The target is a stress-response A/B barrel domain-containing protein from Dikarya.

Target sequence: MSILHIVMFQFKPSISTTQIHNICTNMLSLSQKCLHPESQQPYVKSYGGGKDTSPEGLQGGLTHAFISEFQSEEDRTYYLQRDPAHLAFVASLDGVVEQVRVMDFESGKF

Starting nanobody, numbered sequentially along the chain: QVQLQESGGGLVQPGGSLRLSCTASESISSLSIIGWYRQISGKERELVARIFKFLGAIDYSDSVKGRFTITRDNTKNTVYLQMNSLKRGDTAVYYCNAFRLDDDDSEFIWGQGTQVTVSS

Folding the sequences together gives this model.
């Protein structure tokens, strides 16, 4: 059963647009860098990400969003707890991000 | 090289409490992630609790939420795991673990482990 994984960021005011671009590129690269421990194949699907353009004003300060998908809870657990590419990315966010929000869901389950 | 040393394990009755300590050989404020994993006999190591340098986020496994509390004392280079309402299923070797991000490399660092046994 697949799990959709939504991540949204607000970057600190001191962070340049070049730095933001690099961080976003690194986030997108996880779909290629995160390898399953047994198969050594990519296991995280990316649906992309980008800068918010919504005119509704309901972003709560968040400026960028990314969508990924796991094929199982086991894959998500490995990603969150053990994947060195993912953990290195998370470590690189120190001092860069003002806030982060994450939501995970299975489509159609309310 | 960062070294981690655990202490505080032991034998405790169900419903009891223990506090584990993990002391790092260098400043824990420089570690990107520090926390605890455990290995129940016959199983793989599993996350218990960890603290991220990033936003100070704290992550608990579902099995320990509400019962265990992770804290750190940067002045003592020590992270603590307060374990309350212990159950027989909490019997395991508990490992301190850190993740260090260097300039262009990363590494997991493990302690030697401390045994916690919950038995009446």
């Amino acid at each position: 059963m697949s799990i959709l994984h939504i991540v949204m960021f607000q970057f600190k005011p001191s962070i340049s647009t070049t730095q933001i671009h690099n961080i976003c590129t690194n986030m997108l690269s996880l779909s290629q860098k995160c390898l399953h421990p047994e198969s050594q194949q990519p296991y995280v699907k990316s649906y992309g990400g980008g800068k918010d353009t919504s005119p509704e004003g309901l972003q709560g300060g968040l400026t960028h969003a990314f969508i990924s998908e796991f094929q199982s809870e086991e894959d998500r657990t490995y990603y969150l707890q053990r994947d060195p590419a993912h953990l290195a990315f998370v470590a690189s966010l120190d001092g860069v991000v003002e806030q982060v929000r994450v939501m995970d869901f299975e489509s159609g389950k309310f | 090289q960062v070294q981690l040393q655990e202490s505080g394990g032991g034998l405790v009755q169900p419903g009891g409490s223990l506090r584990l300590s993990c002391t790092a050989s260098e400043s824990i404020s420089s570690l990107s992630i520090i926390g605890w994993y455990r290995q129940i006999s016959g199983k793989e190591r599993e996350l218990v609790a960890r603290i991220f340098k990033f936003l100070g986020a704290i992550d608990y496994s579902d099995s320990v939420k509400g019962r265990f509390t992770i804290t750190r004392d940067n002045t003592k280079n020590t992270v603590y795991l307060q374990m309350n309402s212990l159950k027989r299923g909490d019997t395991a070797v508990y490992y301190c673990n850190a993740f260090r991000l260097d300039d262009d490399d990363s590494e997991f660092i493990w302690g030697q482990g401390t045994q916690v046994t919950v038995s009446s």

No binding was measured; every structure and outcome here is a computed prediction.

## Candidate 1

Q: Would swapping the nanobody's isoleucine 33, phenylalanine 54 and phenylalanine 99 all to leucine mature affinity?

A: No, predicted affinity erodes. Leu33 only grazes target Leu87, against which Ile33 packs. Leu54 keeps target Leu93 but loses Asp94, Val97 and Val100, and Leu99 loses target Ala88. Thinner nonpolar packing probably explains the loss, and the starting design remains the incumbent, the best so far.

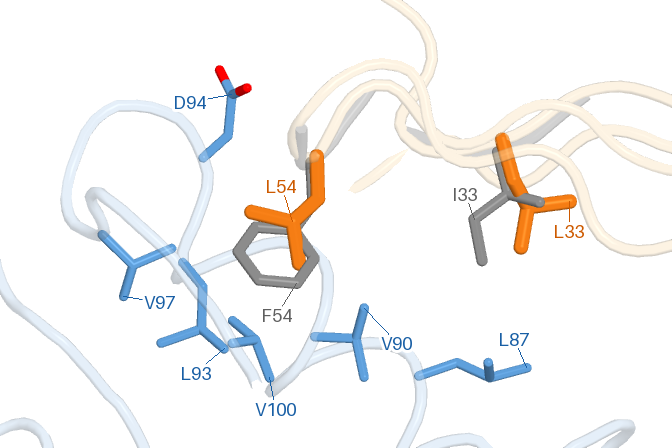
Phenylalanine 54 and isoleucine 33 to leucine near target Leu87, Leu93 and Val97, with old side chains gray, new ones orange and target residues blue. Throughout, dashed lines are the polar contacts of just the one model drawn; the description keeps to bonds found in a majority of the models.

## Candidate 2

Q: If I swap arginine 50 to leucine, does binding go down?

A: Yes, predicted binding drops sharply. Arg50, in CDR2, hydrogen-bonds to the backbone of target Leu80. A leucine side chain cannot, which may be why this candidate has no reliable pose.

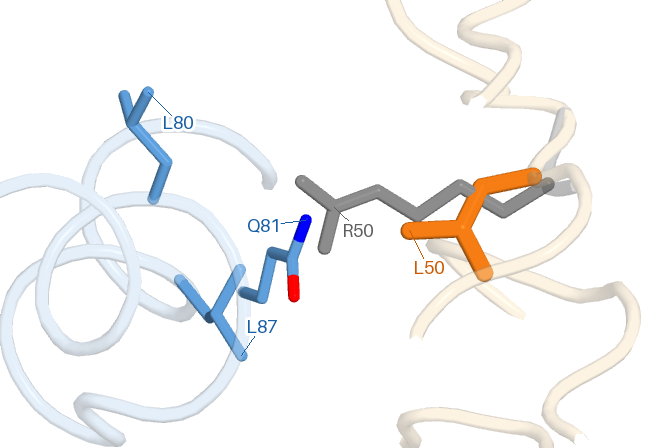
Arginine 50 to leucine, beside target Leu80, Gln81 and Leu87.

## Candidate 3

Q: Is the variant with phenylalanine 52 to histidine, leucine 55 to aspartate and leucine 101 to valine predicted to bind more strongly?

A: No, it appears far weaker, and its placement is uncertain. In the incumbent, Phe52 packs against target Val90, Leu55 brushes Val97, Glu98 and Val100, and Leu101 covers Ala88, Ala91 and Ser92. More polar or shorter side chains plausibly suit these largely nonpolar patches poorly.

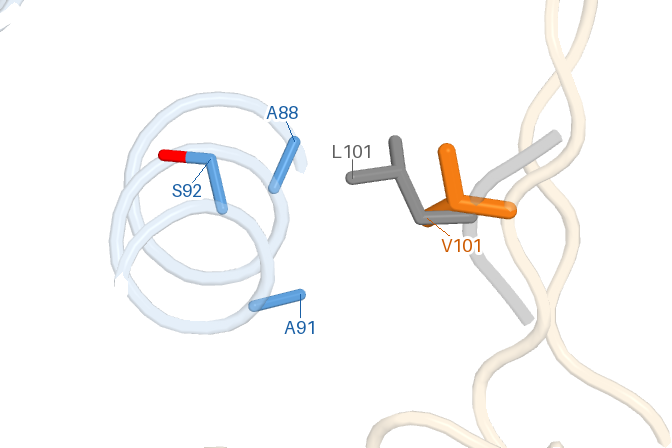
Leucine 101 to valine, overlaid on the incumbent's pose, near target Ala88, Ala91 and Ser92.

## Candidate 4

Q: Does phenylalanine 99 to tyrosine compromise binding relative to the incumbent?

A: Yes, the prediction worsens, and the pose becomes unreliable. Phe99, in CDR3, rests on target Leu87 and Ala88, whose side chains offer an added hydroxyl no hydrogen-bond partner. Burying it there may be costly.

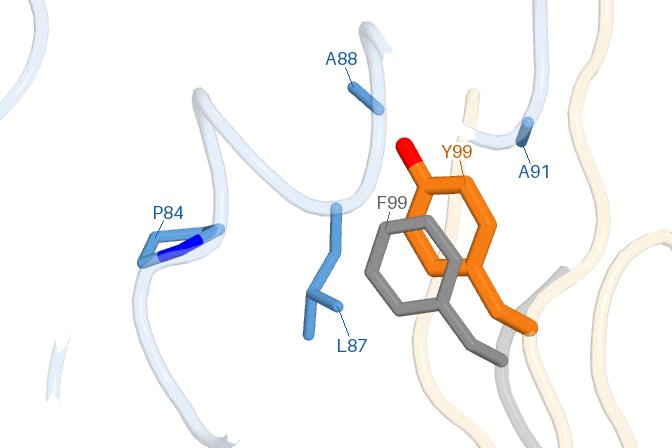
Phenylalanine 99 to tyrosine, near target Pro84, Leu87 and Ala88.

## Candidate 5

Q: Would leucine 101 to tyrosine count as affinity-maturing?

A: Yes, predicted affinity improves, making this the incumbent. Tyr101 meets the same target residues as Leu101: Ala88, Ala91 and Ser92. The contacts alone do not explain the gain, though a flat ring may cover these small helical residues better.

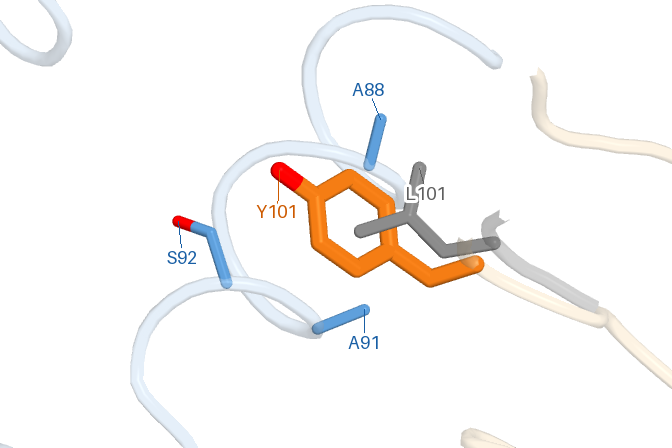
Leucine 101 to tyrosine, beside target Ala88, Ala91 and Ser92.

## Candidate 6

Q: If I introduce phenylalanine 54 to glycine, leucine 55 to isoleucine and phenylalanine 99 to methionine, does binding go down?

A: Yes, predicted binding falls steeply. Gly54 gives up the ring's packing on target Val90, Leu93, Val97 and Val100, and Tyr101 loses target Ala88. Those losses seem to outweigh Ile55 settling on target Val97 and Val100, and Met99 and Ile33 reaching target Ala91.

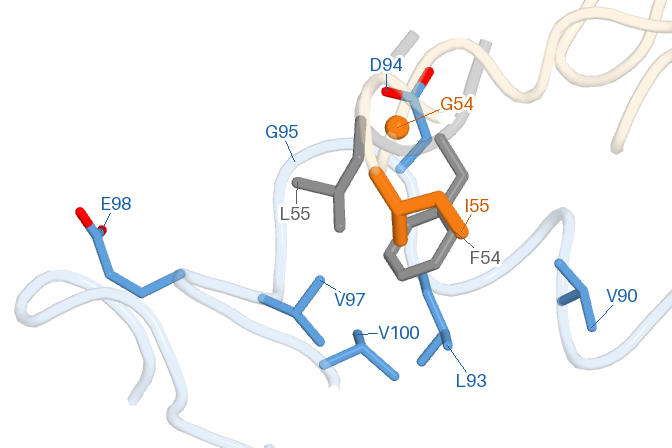
Phenylalanine 54 to glycine and leucine 55 to isoleucine, near target Leu93, Val97 and Val100.

## Candidate 7

Q: Is the variant with phenylalanine 52 to glutamate and lysine 53 to arginine predicted to bind more strongly?

A: No, it appears much weaker, with no dependable pose. Arginine could in principle keep Lys53's salt bridge to target Asp94. Glutamate puts a charge where Phe52 meets nonpolar target Val90, making it the likelier, though unproven, cause.

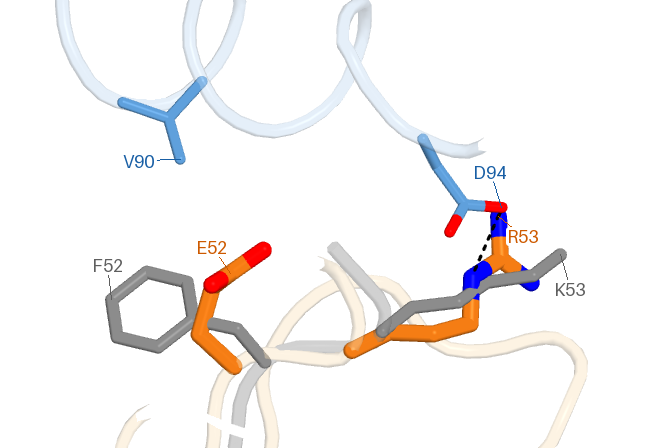
Lysine 53 to arginine and phenylalanine 52 to glutamate, near target Asp94 and Val90.

## Candidate 8

Q: Does serine 106 to aspartate compromise binding?

A: Yes, predicted binding weakens. Either residue only skims target Ala88, and Phe54 even gains packing on target Asp94, so the contacts leave the loss unexplained. An unpaired charge near a nonpolar surface is one possibility.

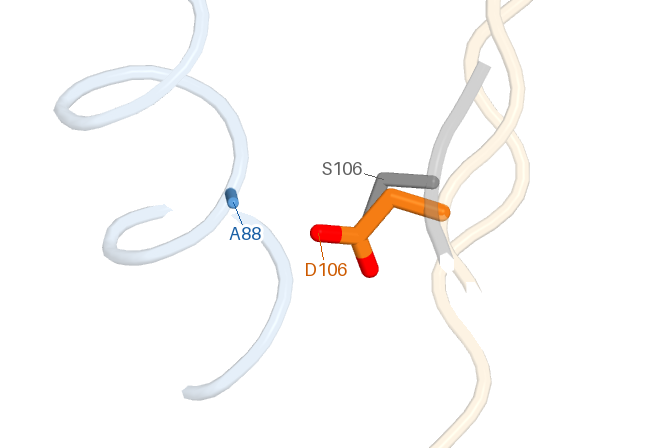
Serine 106 to aspartate, near target Ala88.

## Candidate 9

Q: Would lysine 53 to asparagine, tyrosine 101 to histidine and phenylalanine 108 to tryptophan mature affinity?

A: No, predicted affinity erodes badly, and no convincing pose emerges. Neutral asparagine cannot form the salt bridge to target Asp94. The other swaps alter rings resting on the target helix, Tyr101 around Ala88 and Phe108 at Leu87, so any could contribute.

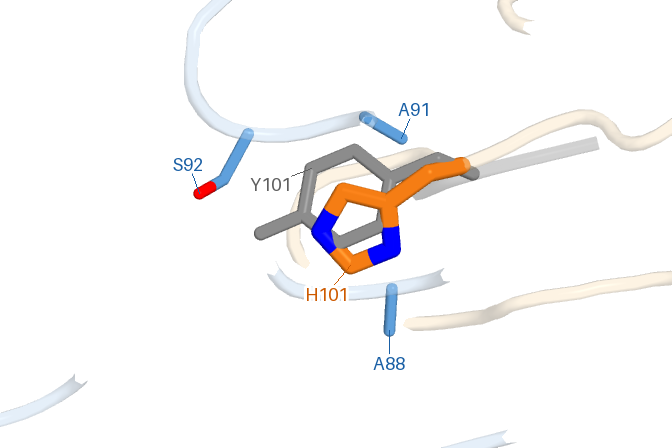
Tyrosine 101 to histidine, near target Ala88, Ala91 and Ser92.

## Candidate 10

Q: If I swap phenylalanine 54 to lysine and tyrosine 101 to phenylalanine, does binding go down?

A: Yes, predicted binding drops heavily, and the pose is uncertain. Lysine brings a charge to where Phe54 meets target Val90, Leu93, Val97 and Val100. That looks harsher than removing Tyr101's hydroxyl, but neither swap is tested alone.

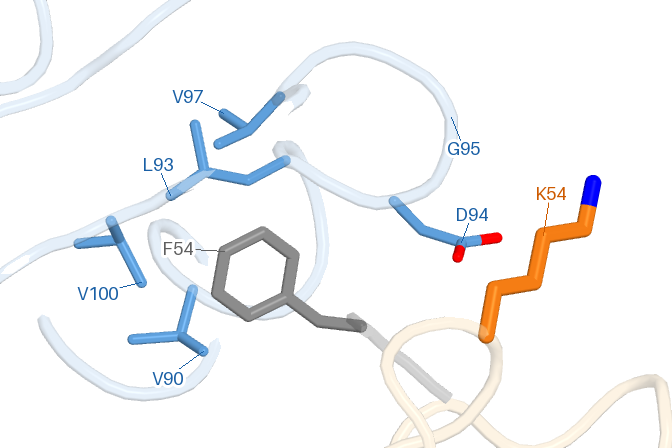
Phenylalanine 54 to lysine, overlaid on the incumbent's pose, near target Val90, Leu93 and Val97.

## Candidate 11

Q: Is the variant with phenylalanine 54 to valine and aspartate 102 to glutamate predicted to bind more strongly?

A: Yes, it appears far stronger and becomes the incumbent. Val54 packs on target Leu93 and Asp94, leaving Val90, Val97 and Val100. Neighboring Leu55 now packs on target Val97, Gln99 and Val100, perhaps because the compact valine makes room. Position 102 has no lasting target contact either way, though an indirect contribution remains possible.

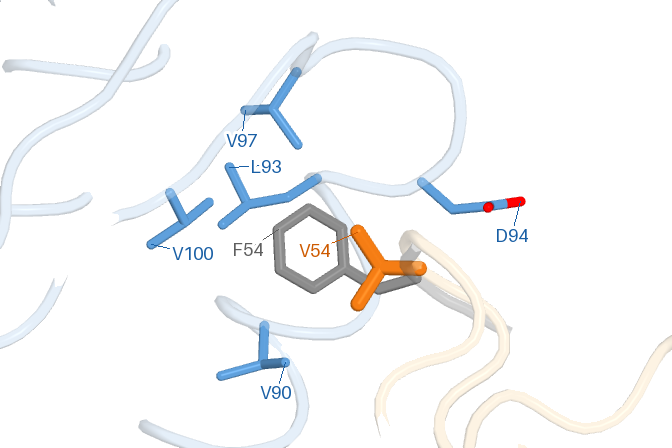
Phenylalanine 54 to valine, near target Leu93, Asp94, Val97 and Val100.

## Candidate 12

Q: Do arginine 50 to serine, tyrosine 101 to glutamine and phenylalanine 108 to methionine compromise binding?

A: Yes, severely, in the prediction. Short Ser50 loses the hydrogen bond to target Leu80, Gln101 loses target Ser92, and Met108 keeps target Arg82 but not Pro84 or Leu87. Ile33 also leaves target Leu87, so the damage may be shared.

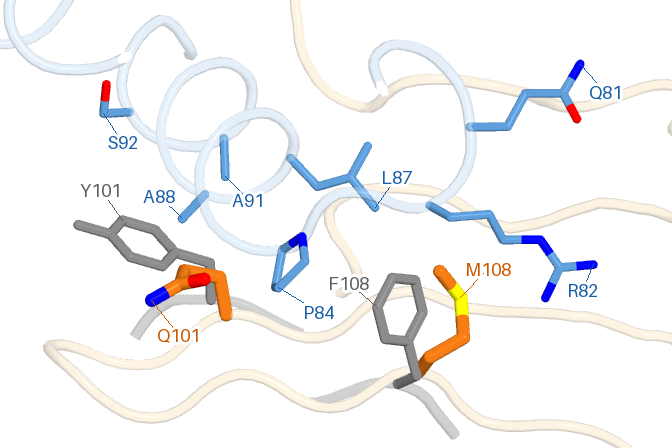
Tyrosine 101 to glutamine and phenylalanine 108 to methionine, near target Arg82, Leu87 and Ala88.

## Candidate 13

Q: Would arginine 50 to glutamine, leucine 55 to phenylalanine and tyrosine 101 to serine mature affinity?

A: No, predicted affinity erodes greatly. Gln50 loses the backbone hydrogen bond to target Leu80, and framework Tyr37 loses its own to target Gln81. Phe55 drops target Gln99, and little Ser101 retains only target Ala88. New packing by Tyr37, Phe52 and Val54 apparently cannot compensate.

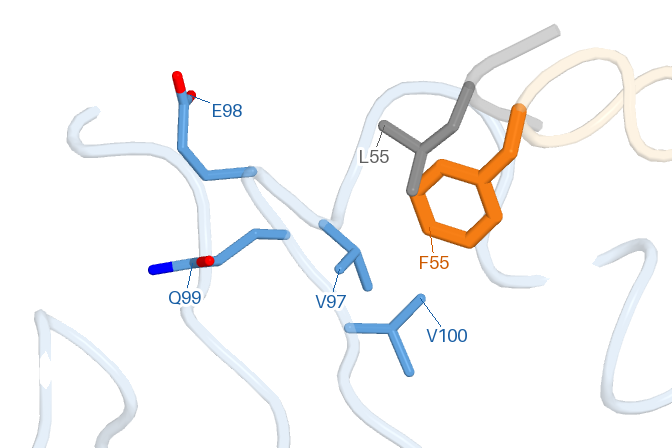
Leucine 55 to phenylalanine, near target Val97, Gln99 and Val100.

## Candidate 14

Q: If I swap serine 106 to isoleucine, does binding go down?

A: No, predicted binding holds about steady, and the incumbent stays. Unlike serine, Ile106 packs against nonpolar target Pro84 and Ala88. However, Ile33 loses target Leu87 and Tyr101 loses target Ser92, which may cancel the benefit.

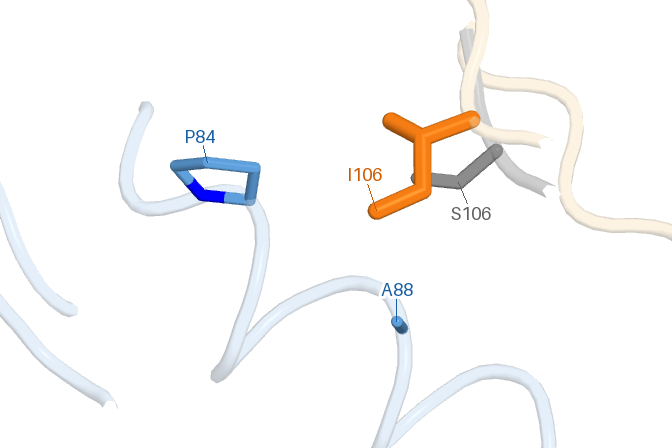
Serine 106 to isoleucine, beside target Pro84 and Ala88.

## Candidate 15

Q: Is the variant with serine 32 to glycine and isoleucine 33 to leucine predicted to bind more strongly?

A: No, it appears weaker. Leu33 keeps target Leu87 and Phe99 gains target Pro84, but Gly32 hardly reaches target Ala91, against which serine packs. That lost contact, or a more flexible CDR1, could be responsible.

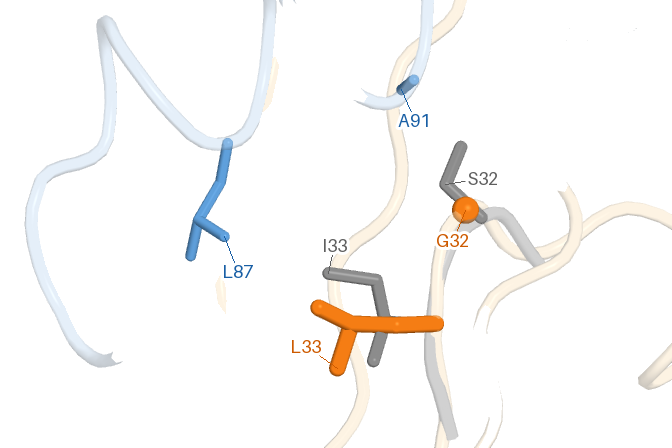
Isoleucine 33 to leucine and serine 32 to glycine, near target Leu87 and Ala91.

## Candidate 16

Q: Do serine 32 to aspartate, serine 106 to isoleucine and phenylalanine 108 to aspartate compromise binding?

A: No, they are a predicted improvement, giving a new incumbent. Asp32 keeps target Ala91, while Ile106 and Phe99 both pack on target Pro84 and Ala88. Asp108 surrenders the ring's packing and only grazes target Arg82, which Tyr37 now meets; Tyr101 loses target Ser92. Ile106 alone was neutral, so the gain probably involves an aspartate. Attraction to target Arg82 is conceivable, but no salt bridge appears.

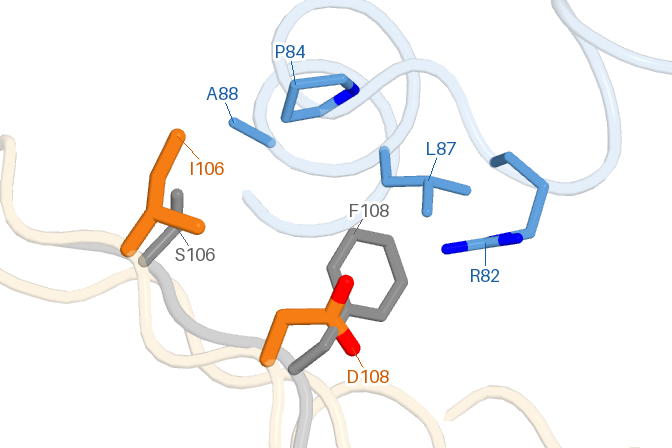
Phenylalanine 108 to aspartate and serine 106 to isoleucine, near target Arg82, Pro84 and Ala88.

## Candidate 17

Q: Would lysine 53 to proline and tyrosine 101 to glutamate mature affinity?

A: No, predicted affinity collapses, with no trustworthy pose. Proline removes the charge paired with target Asp94 and constrains CDR2, while glutamate replaces a ring on target Ala88 with a charge. Either could be costly.

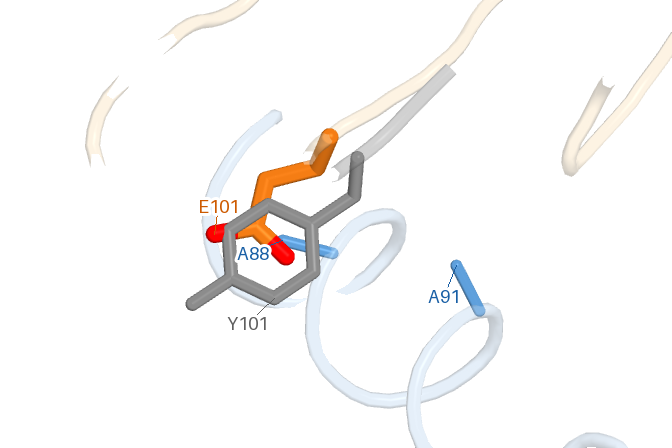
Tyrosine 101 to glutamate, overlaid on the incumbent's pose, near target Ala88 and Ala91.

## Candidate 18

Q: If I introduce valine 54 to histidine, phenylalanine 99 to tryptophan and isoleucine 106 to methionine, does binding go down?

A: Yes, predicted binding drops a long way. Trp99 trades target Ala88 for Arg82, and Met106 adds target Leu87. His54 loses target Leu93, Leu55 leaves target Val97, and Lys53 loses its salt bridge to target Asp94. The larger side chains may push CDR2 out of place.

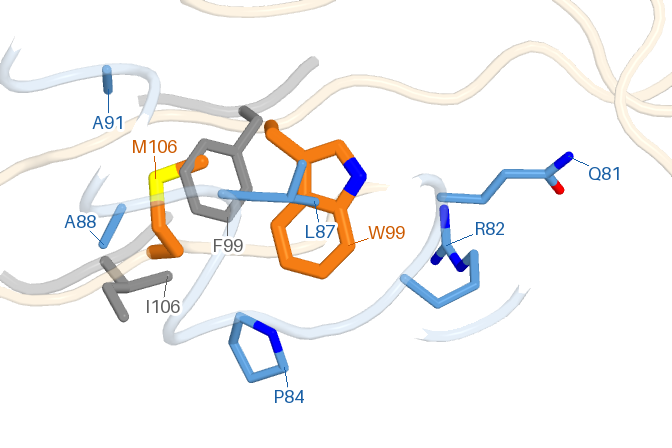
Phenylalanine 99 to tryptophan and isoleucine 106 to methionine, near target Arg82, Pro84 and Leu87.

## Candidate 19

Q: Is the variant with isoleucine 33 to glutamate and tyrosine 101 to tryptophan predicted to bind more strongly?

A: No, it appears far weaker and cannot be placed reliably. Glutamate brings a charge to where Ile33 meets target Leu87, and tryptophan may be too bulky for Tyr101's spot on target Ala88. Their effects cannot be separated.

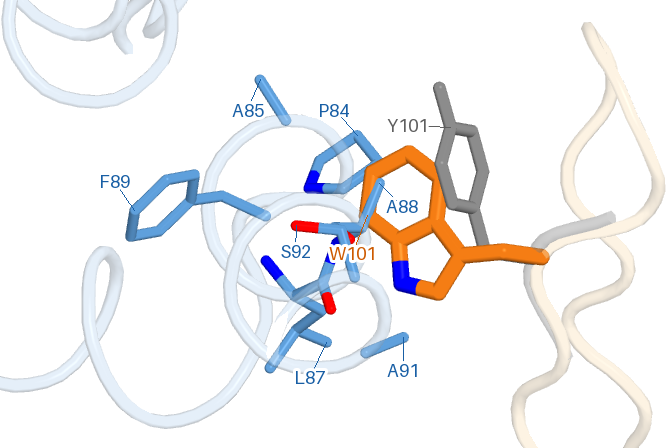
Tyrosine 101 to tryptophan, overlaid on the incumbent's pose, near target Ala88, Ala91 and Ser92.

## The final design

Candidate 16 is the overall best, with a confidently modelled interface and far better predicted binding than the start. It carries Asp32, Val54, Tyr101, Glu102, Ile106 and Asp108.

Final sequence: QVQLQESGGGLVQPGGSLRLSCTASESISSLDIIGWYRQISGKERELVARIFKVLGAIDYSDSVKGRFTITRDNTKNTVYLQMNSLKRGDTAVYYCNAFRYEDDDIEDIWGQGTQVTVSS

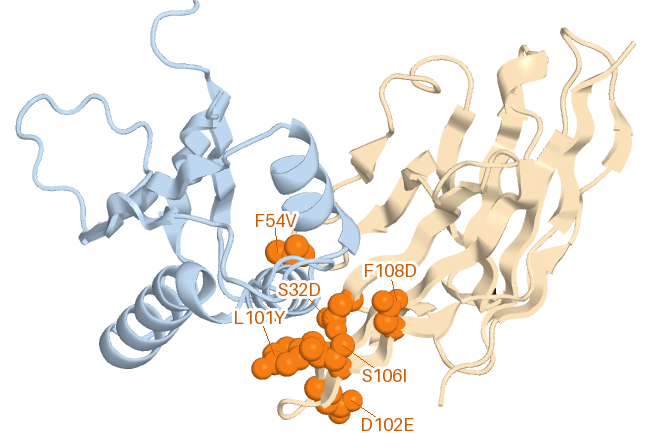
The final complex, with the target pale blue, the nanobody pale orange and side chains that differ from the start as orange spheres.

## What this target wants

The predictions favor nonpolar cover for the target's helical surface: the nanobody's Ile33 on Leu87, Phe52 on Val90, Phe99 on Pro84, Leu87 and Ala88, and Tyr101 on Ala88. Tyrosine at 101 is the only swap that helps when tested alone. Ile106 extends this cover, but gives no gain by itself. In CDR2, compact Val54 on target Leu93 and Asp94 goes well with Leu55 on target Val97 and Gln99.

The favored polar anchors are Arg50 and Tyr37, hydrogen-bonding to the target backbone at Leu80 and Gln81, and Lys53, paired with target Asp94. Framework Leu47 and Trp110 pack on target Gln81 and Arg82, and aspartate is accepted at nanobody positions 32 and 108.

The predictions argue against leucine at 50, tyrosine at 99 and aspartate at 106, each unfavorable alone. Less directly, since the evidence comes from combined swaps, they discourage losing the positive charge at 53 or placing charges at 33, 52, 54, 55 or 101.